The target was a bacterial PqqD family protein, or possibly one domain of it: MEFKRHVKWRTEKFGAVIFETLKEKLFITNDIGADILKGIGEGKAADEIVRELAEIYNCDKAVIQKDVNEYIASLTQNGIIAGETE

The starting binder was a nanobody, numbered here sequentially along its chain: QVQLQESGGGLVQPGGSLRLSCAASGRTSSNHIMSWFRQAPGKEREFVAVAFRDDGDPFYADSVQGRFTVSRDDAKNTVYLQMNSLKPEDTAVYYCAIITPLFPSKDYYYWGQGTQVTVSS

Folding the sequences together gives this model.
Amino acid sequence: MEFKRHVKWRTEKFGAVIFETLKEKLFITNDIGADILKGIGEGKAADEIVRELAEIYNCDKAVIQKDVNEYIASLTQNGIIAGETE
Amino acid sequence: QVQLQESGGGLVQPGGSLRLSCAASGRTSSNHIMSWFRQAPGKEREFVAVAFRDDGDPFYADSVQGRFTVSRDDAKNTVYLQMNSLKPEDTAVYYCAIITPLFPSKDYYYWGQGTQVTVSS
């Protein structure tokens, strides 16, 4: 998974913002979404992101897996990322 | 529920200026993100500008960069859009929105009713 060339993003106190510059679209997410974006930016696969977030948030891996999978699917559908998506 | 009330729209000549205001009322769990969108007849609603409550830099659509300035008064829960050097293509209904990043949520936006901006010679 990697960000497409026409995508910019940054962290904010509430989470993160994503700017899709070709269609000029704004996407916004919370701090969990920001952590997922950080993992994608570091070249991590979805499974690795899930493992790390489950440890950080000290919670059930199945709950994190669902959130990560849903967000990655949304990012792919909106043209923000490419590569392995499910 | 959050209610948004836009004001400041009107008719202006090309090159003119307008200042839009949007006051938020009601209970908000977070109003960190206040933004402006616009919709011209026969077109989809498009992003214009976003202001963040904290020190985050505002972001603008390329079509308005350098001409529009978004700002906010957090004490009044109000966002402003200063529109300078207006062009006929800026003609649209301008909508205020509060964006709540509930992931994964279907209800990210609270919308105002809109205010008409018409730029005509």

The site centered on target strands bearing the hydrophobic residues Val17, Phe19, Leu26, Phe27 and Ile28. Beside them lay Arg10, a loop carrying Glu12, Lys13 and Phe14, and a helical surface including Gly33, Asp67 and Tyr71. All structures and binding effects described here were computed, and none is an experimental finding. Each variant was compared with the baseline, the best design up to that point.

The first variant combined G56F in CDR2 with F103M in CDR3. Binder Gly56 had only grazed target Arg10 and Glu12, as Phe103 had grazed target Thr29 and Asn30. The predicted affinity trailed that of the baseline. The variant could not be placed reliably on the target, so neither mutation could be singled out, and both were dropped.

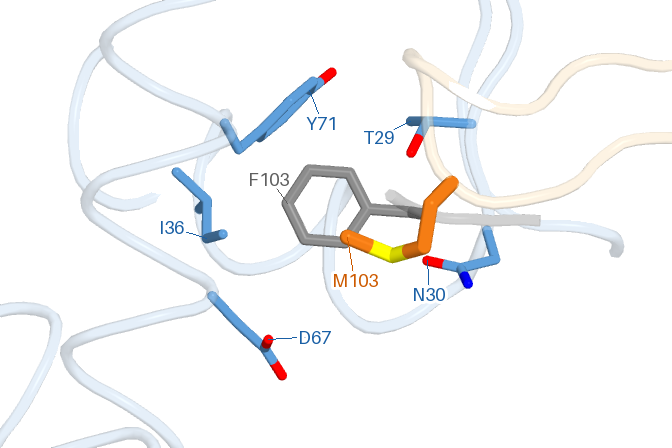
F103M near target Thr29, Asn30 and Tyr71, with the old side chain gray, the new one orange and target residues blue. Each close-up shows one of several predicted models, with close polar atoms joined by dashes; the discussion ignores those that don't recur across predictions.

Next came N31D and D57Y. Asn31 in CDR1 had no consistent target contact, while Asp57 in CDR2 made a backbone hydrogen bond to target Arg10. Relative to the baseline, the pair made the predicted interaction stronger, and both were kept. Asp31 still had no consistent partner, and framework Phe47 lost contact with target Leu26. Tyr57 retained the hydrogen bond and also lay against Arg10, a plausible source of the gain, since aromatic rings pair well with arginine.

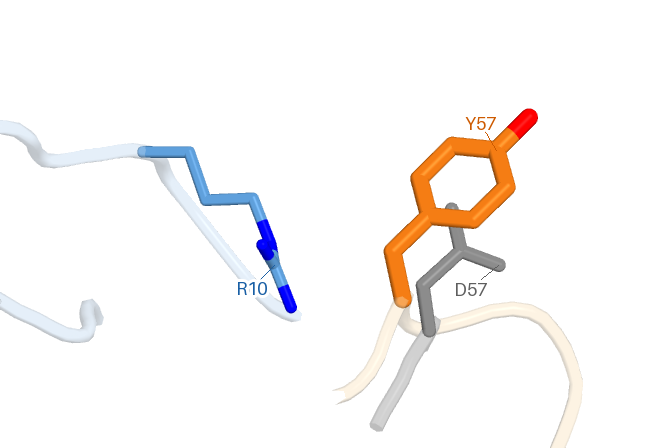
D57Y beside target Arg10.

D107M replaced a CDR3 aspartate at the fringe of target Phe27 and Ile28. Binding was predicted to improve, and the mutation joined the baseline. Met107 nestled against both residues, and binder Pro104 gained contact with target Gly33. A flexible, nonpolar side chain probably suited this hydrophobic patch better than a carboxylate, which is costly to strip of water.

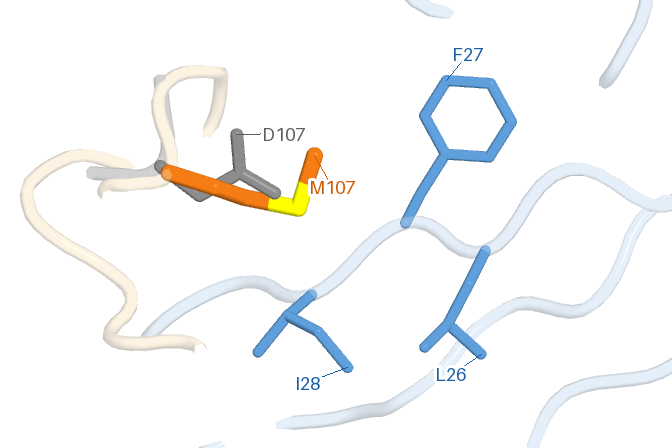
D107M with target Leu26, Phe27 and Ile28.

F52S and F59I together removed two CDR2 rings. Phe52 had rested on target Arg10, Phe14 and Val17, and Phe59 on Lys8, Arg10, Val17 and Phe19. All told, the variant was predicted to bind far more weakly, and it was discarded. No dependable arrangement of the complex emerged. The smaller side chains presumably could not cover the surface that the rings had shared.

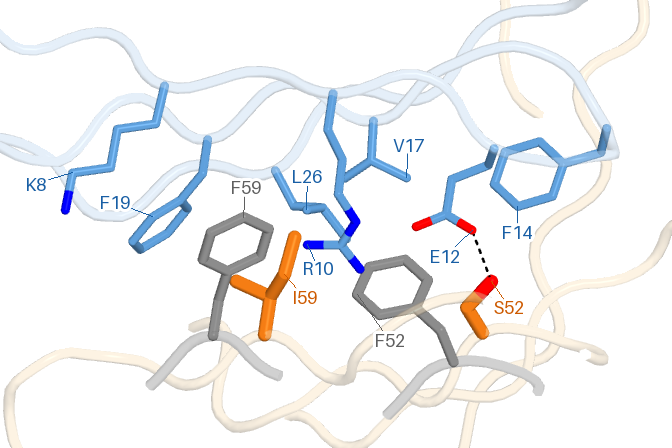
F52S and F59I with target Lys8, Arg10, Phe14, Val17 and Phe19.

D54W was paired with S105A. Asp54 in CDR2 had formed a salt bridge with target Lys13, and Ser105 in CDR3 had touched target Tyr71. Grafting these onto the baseline left its predicted grip essentially unchanged, and neither was adopted. Trp54 lay against Lys13, Ala105 still met Tyr71, and binder Tyr57 gained contact with Arg10. Nonpolar contact may have compensated for the lost salt bridge, and the serine hydroxyl appeared dispensable.

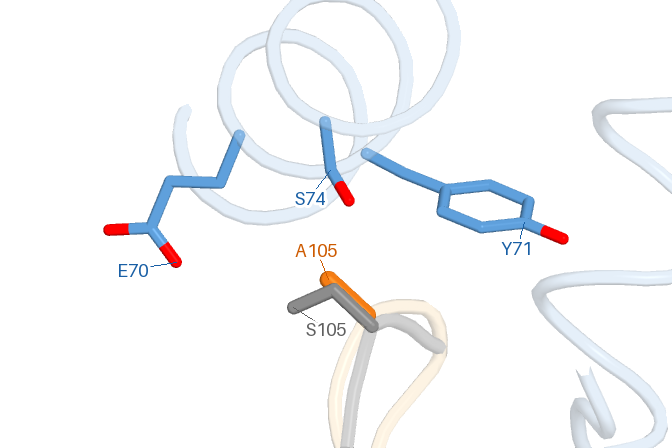
S105A near target Glu70, Tyr71 and Ser74.

Another variant joined I33V to Y57E. Ile33 in CDR1 had contacted target Phe14 and Ile28, and Tyr57 had its backbone hydrogen bond to Arg10. Owing to this pair, the modelled complex strengthened, and both were carried forward. Val33 and Glu57 preserved those same interactions, so the contacts did not explain the gain. Attraction between glutamate and arginine was possible, but no salt bridge was seen.

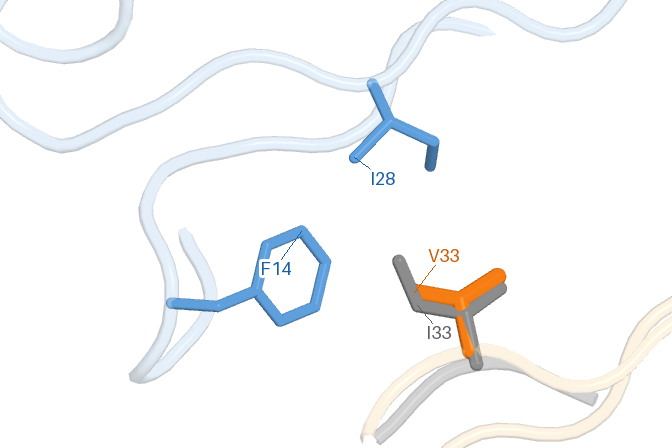
I33V with target Phe14 and Ile28.

G56S and F103S followed, again replacing the glycine near target Arg10 and the phenylalanine skirting target Thr29 and Asn30. The predicted affinity exceeded that of the baseline, and both serines were retained. Ser56 formed a hydrogen bond to target Glu12, whereas Ser103 remained peripheral. A small hydroxyl donor suits a carboxylate, making the new bond the likelier explanation, although the mutations were not tested separately.

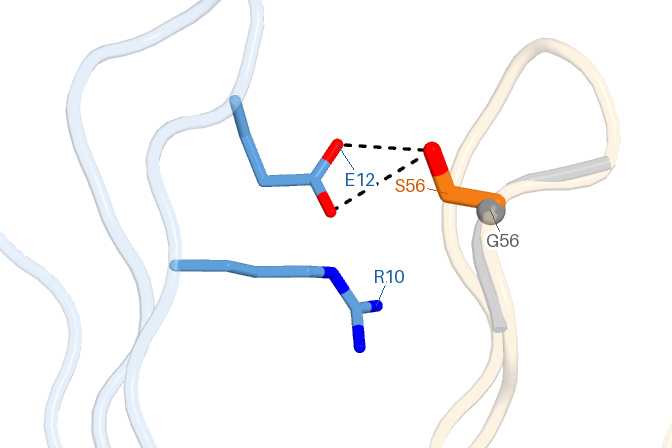
G56S beside target Arg10 and Glu12.

E57K reversed the charge of the residue whose backbone bonded to target Arg10, while I99L altered a CDR3 contact with target Ile28. The predicted interaction was neither stronger nor weaker, so the baseline stood. Lys57 kept the hydrogen bond, and Leu99 reached target Leu26 as well as Ile28. A main-chain bond can survive many side-chain changes, which may explain the tolerance at position 57.

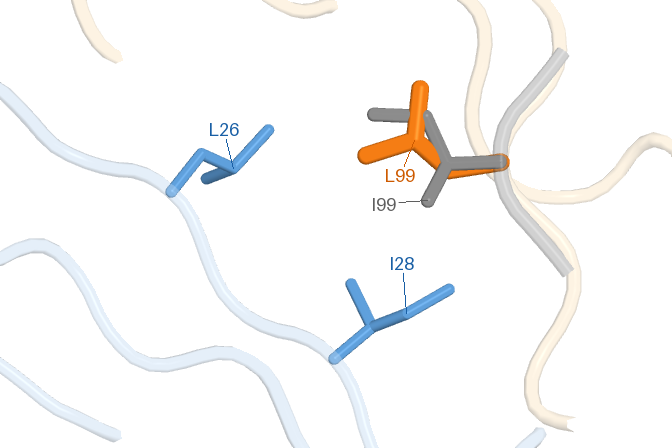
I99L with target Leu26 and Ile28.

F52P was then combined with D54E. Phe52 had covered target Phe14 and Val17, and Asp54 had paired with target Lys13. Predicted binding deteriorated sharply, and the variant was set aside. Glu54 maintained the salt bridge, but Pro52 only brushed target Arg10, Glu12 and Val17. Loss of the ring was the likelier cause, perhaps compounded by proline's constraint on the backbone.

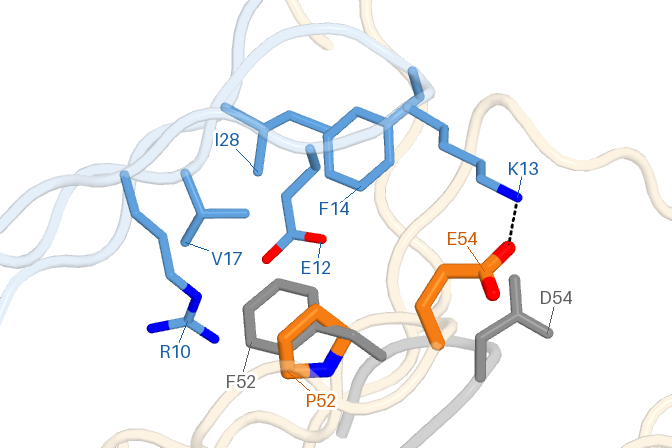
F52P and D54E with target Lys13, Phe14 and Val17.

I99K, made alone, put a charge in place of the isoleucine touching target Ile28. This variant was predicted to bind more weakly and was not kept. Lys99 contacted both Leu26 and Ile28, much as leucine had, and binder Asp31 gained contact with target Phe14. The penalty probably came from holding a charged group against a hydrophobic surface, a cost that additional contact did not repay.

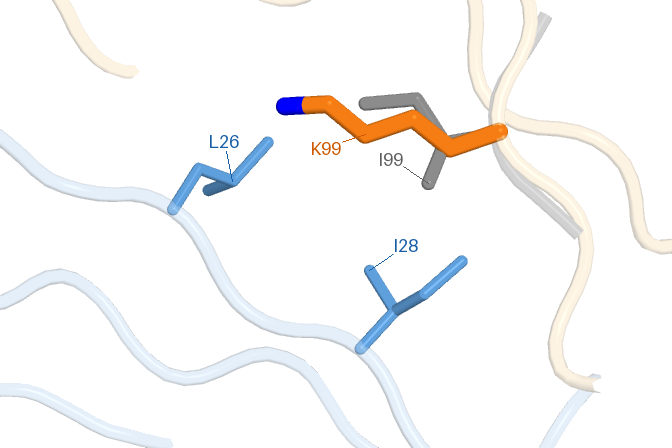
I99K with target Leu26 and Ile28.

F52L and S103Y changed the ring on target Phe14 and Val17 and the serine at the edge of target Thr29 and Asn30. Introducing them loosened the baseline's predicted grip, and both were rejected. Leu52 held on to Val17 but not Phe14, although binder Asp31 now touched the latter. Tyr103 stayed peripheral. The result suggested that a smaller aliphatic group could not span the surface covered by phenylalanine.

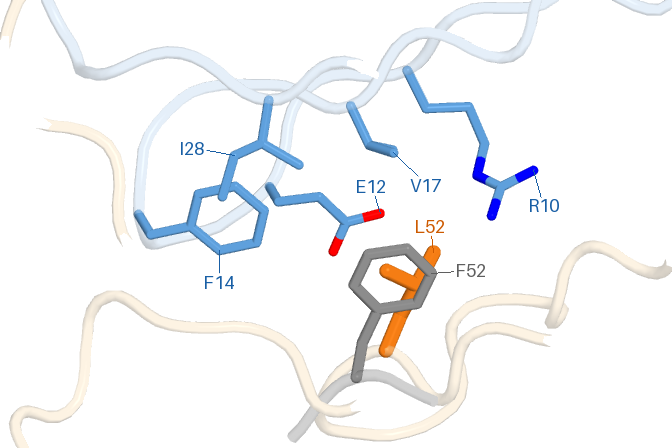
F52L with target Phe14 and Val17.

F52S was then examined by itself, removing the same ring from target Phe14 and Val17. The modelled complex weakened, and Phe52 was retained. Ser52 merely skimmed target Arg10. Binder Pro101 picked up contact with Phe14, but Ser56 lost its hydrogen bond to Glu12. This isolated mutation showed that the phenylalanine mattered in the predictions, perhaps both as a hydrophobic contact and as a support for its loop.

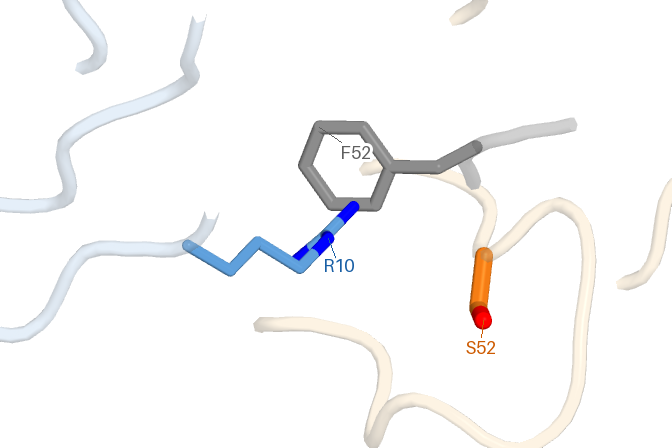
F52S near target Arg10, with the old binder laid onto the new pose.

F59D was coupled with P104T. Phe59 had spanned target Lys8, Arg10, Val17 and Phe19. Pro104 had made a backbone hydrogen bond to target Thr29 while sitting among Asn30, Ile32, Gly33, Asp67 and Tyr71. The predicted affinity fell far below that of the baseline, and the pair was abandoned. The variant had no reliable placement. Either polar replacement could have disrupted a broad contact, and their effects could not be separated.

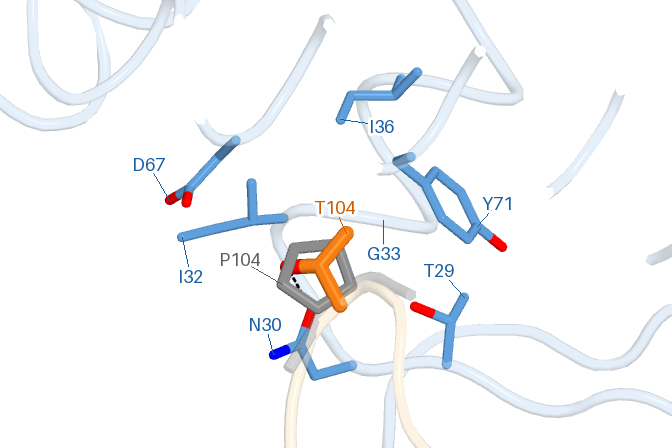
P104T with target Thr29, Asn30, Ile32, Gly33, Asp67 and Tyr71.

S56E and S103P replaced the serine bonded to target Glu12 and the one bordering target Thr29 and Asn30. Relative to the baseline, they made the predicted interaction weaker, and neither was kept. Glu56 pressed against Glu12, bringing like charges together. Pro103 touched Asn30, but binder Pro101 and Pro104 both lost that residue, and Pro104 also lost Ile32. Repulsion and a reshaped CDR3 may each have contributed.

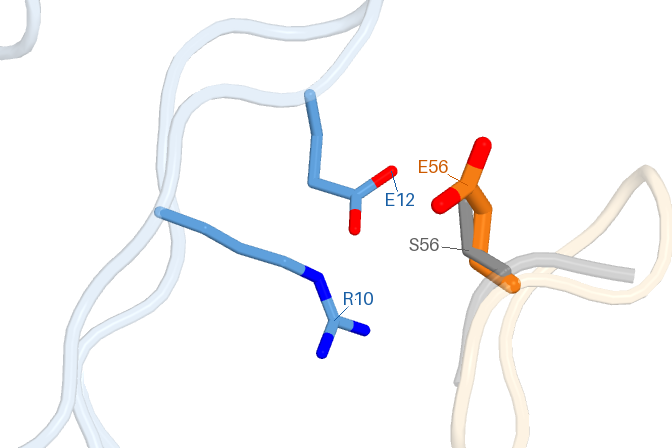
S56E beside target Arg10 and Glu12.

S56D was tried with Y109R. Ser56 had its hydrogen bond to target Glu12, while Tyr109 in CDR3 had scarcely reached target Leu26. Binding was predicted to deteriorate, leaving the baseline in place. Arg109 was equally marginal, but Asp56 exchanged the hydrogen bond for a close approach of negative charges. Together with the glutamate result, this pointed to repulsion from Glu12, although neither acid had been tested alone.

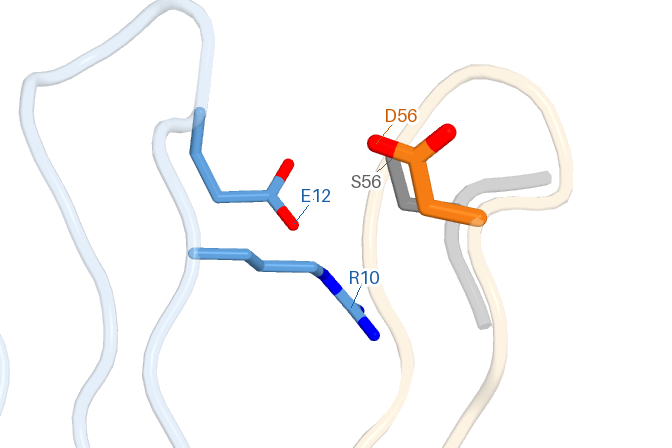
S56D beside target Arg10 and Glu12.

P101I altered a CDR3 proline lying against target Ile28, Thr29 and Asn30. All told, the variant was predicted to bind about as well as the baseline, and it was not adopted. Ile101 kept those contacts and added target Phe14, while binder Pro104 lost target Tyr71. The gain and loss may have offset each other.

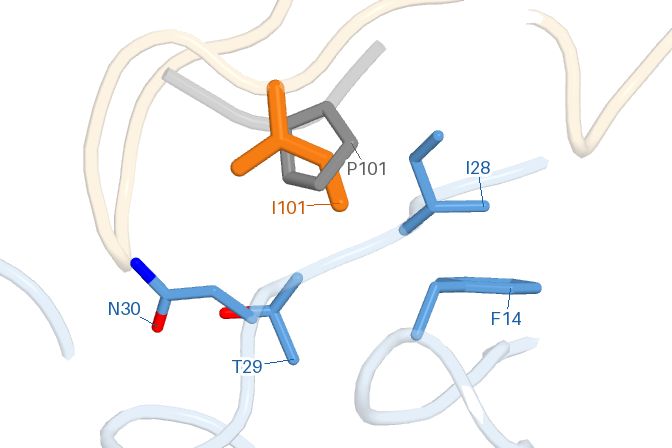
P101I with target Phe14, Ile28, Thr29 and Asn30.

P104M replaced the proline that bonded to target Thr29 and sat against the helical surface. Grafting it onto the baseline greatly loosened the predicted grip, so the proline stayed. Met104 kept the backbone bond and its local contacts except Asn30. Farther away, binder Val33 lost Ile28, Phe52 lost Phe14, and Ser56 lost its bond to Glu12. New contacts by binder Asp31, Phe47 and Phe52 evidently did not compensate. The compact, rigid proline probably helped seat the whole nanobody.

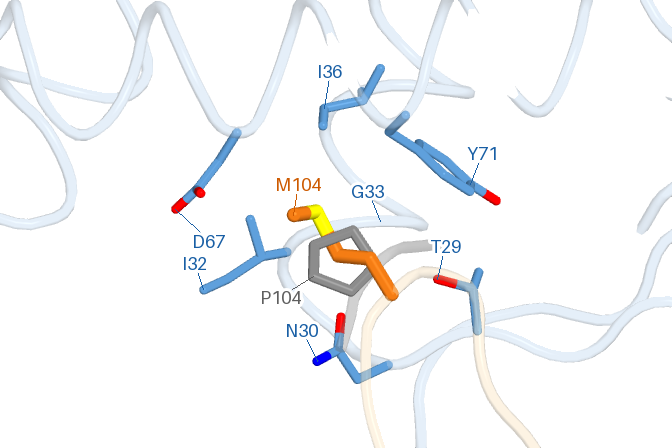
P104M with target Thr29, Asn30, Ile32, Gly33, Asp67 and Tyr71.

H32W and M107P changed a CDR1 histidine touching target Phe14 and the methionine resting on target Phe27 and Ile28. Owing to these mutations, the modelled complex weakened, and both were discarded. Trp32 contacted target Lys13 as well as Phe14, but Pro107 left Phe27 and only grazed Ile28. Loss of the methionine's reach was the likelier cause, consistent with the earlier effect of D107M.

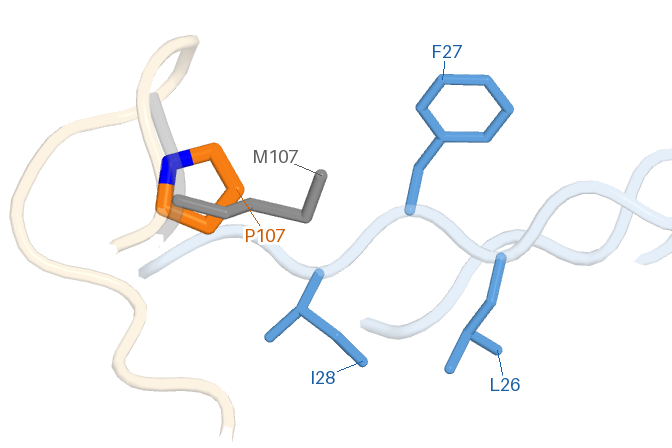
M107P with target Leu26, Phe27 and Ile28.

The best design overall carried N31D, I33V, G56S, D57E, F103S and D107M. It had a confidently modelled interface and was predicted to bind far better than the starting nanobody: QVQLQESGGGLVQPGGSLRLSCAASGRTSSDHVMSWFRQAPGKEREFVAVAFRDDSEPFYADSVQGRFTVSRDDAKNTVYLQMNSLKPEDTAVYYCAIITPLSPSKMYYYWGQGTQVTVSS

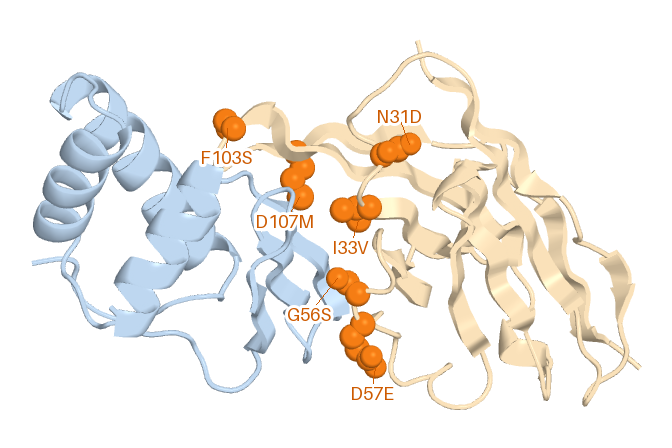
The final complex, with the target pale blue, the binder pale orange and side chains that differ from the start as orange spheres.

For this target, the predictions favored broad nonpolar coverage of the strands, with a compact anchor against the helices. The clearest preferences, each supported by a single mutation, were for binder Phe52 over target Phe14 and Val17, Pro104 near target Thr29, Gly33 and Tyr71, Met107 on target Phe27 and Ile28, and an aliphatic residue at position 99 against Ile28. A ring at binder position 59, covering target Val17 and Phe19, also appeared important, though it was changed only in combination.

At the polar edge, the predictions favored a small hydrogen-bond donor at binder position 56, facing target Glu12. Positions 54, 57, 101 and 105 seemed more permissive, with position 57 holding target Arg10 through a backbone bond. The changes to avoid were shrinking the CDR2 rings, replacing Pro104, placing an acid beside target Glu12, and bringing charge onto the hydrophobic patch around target Ile28.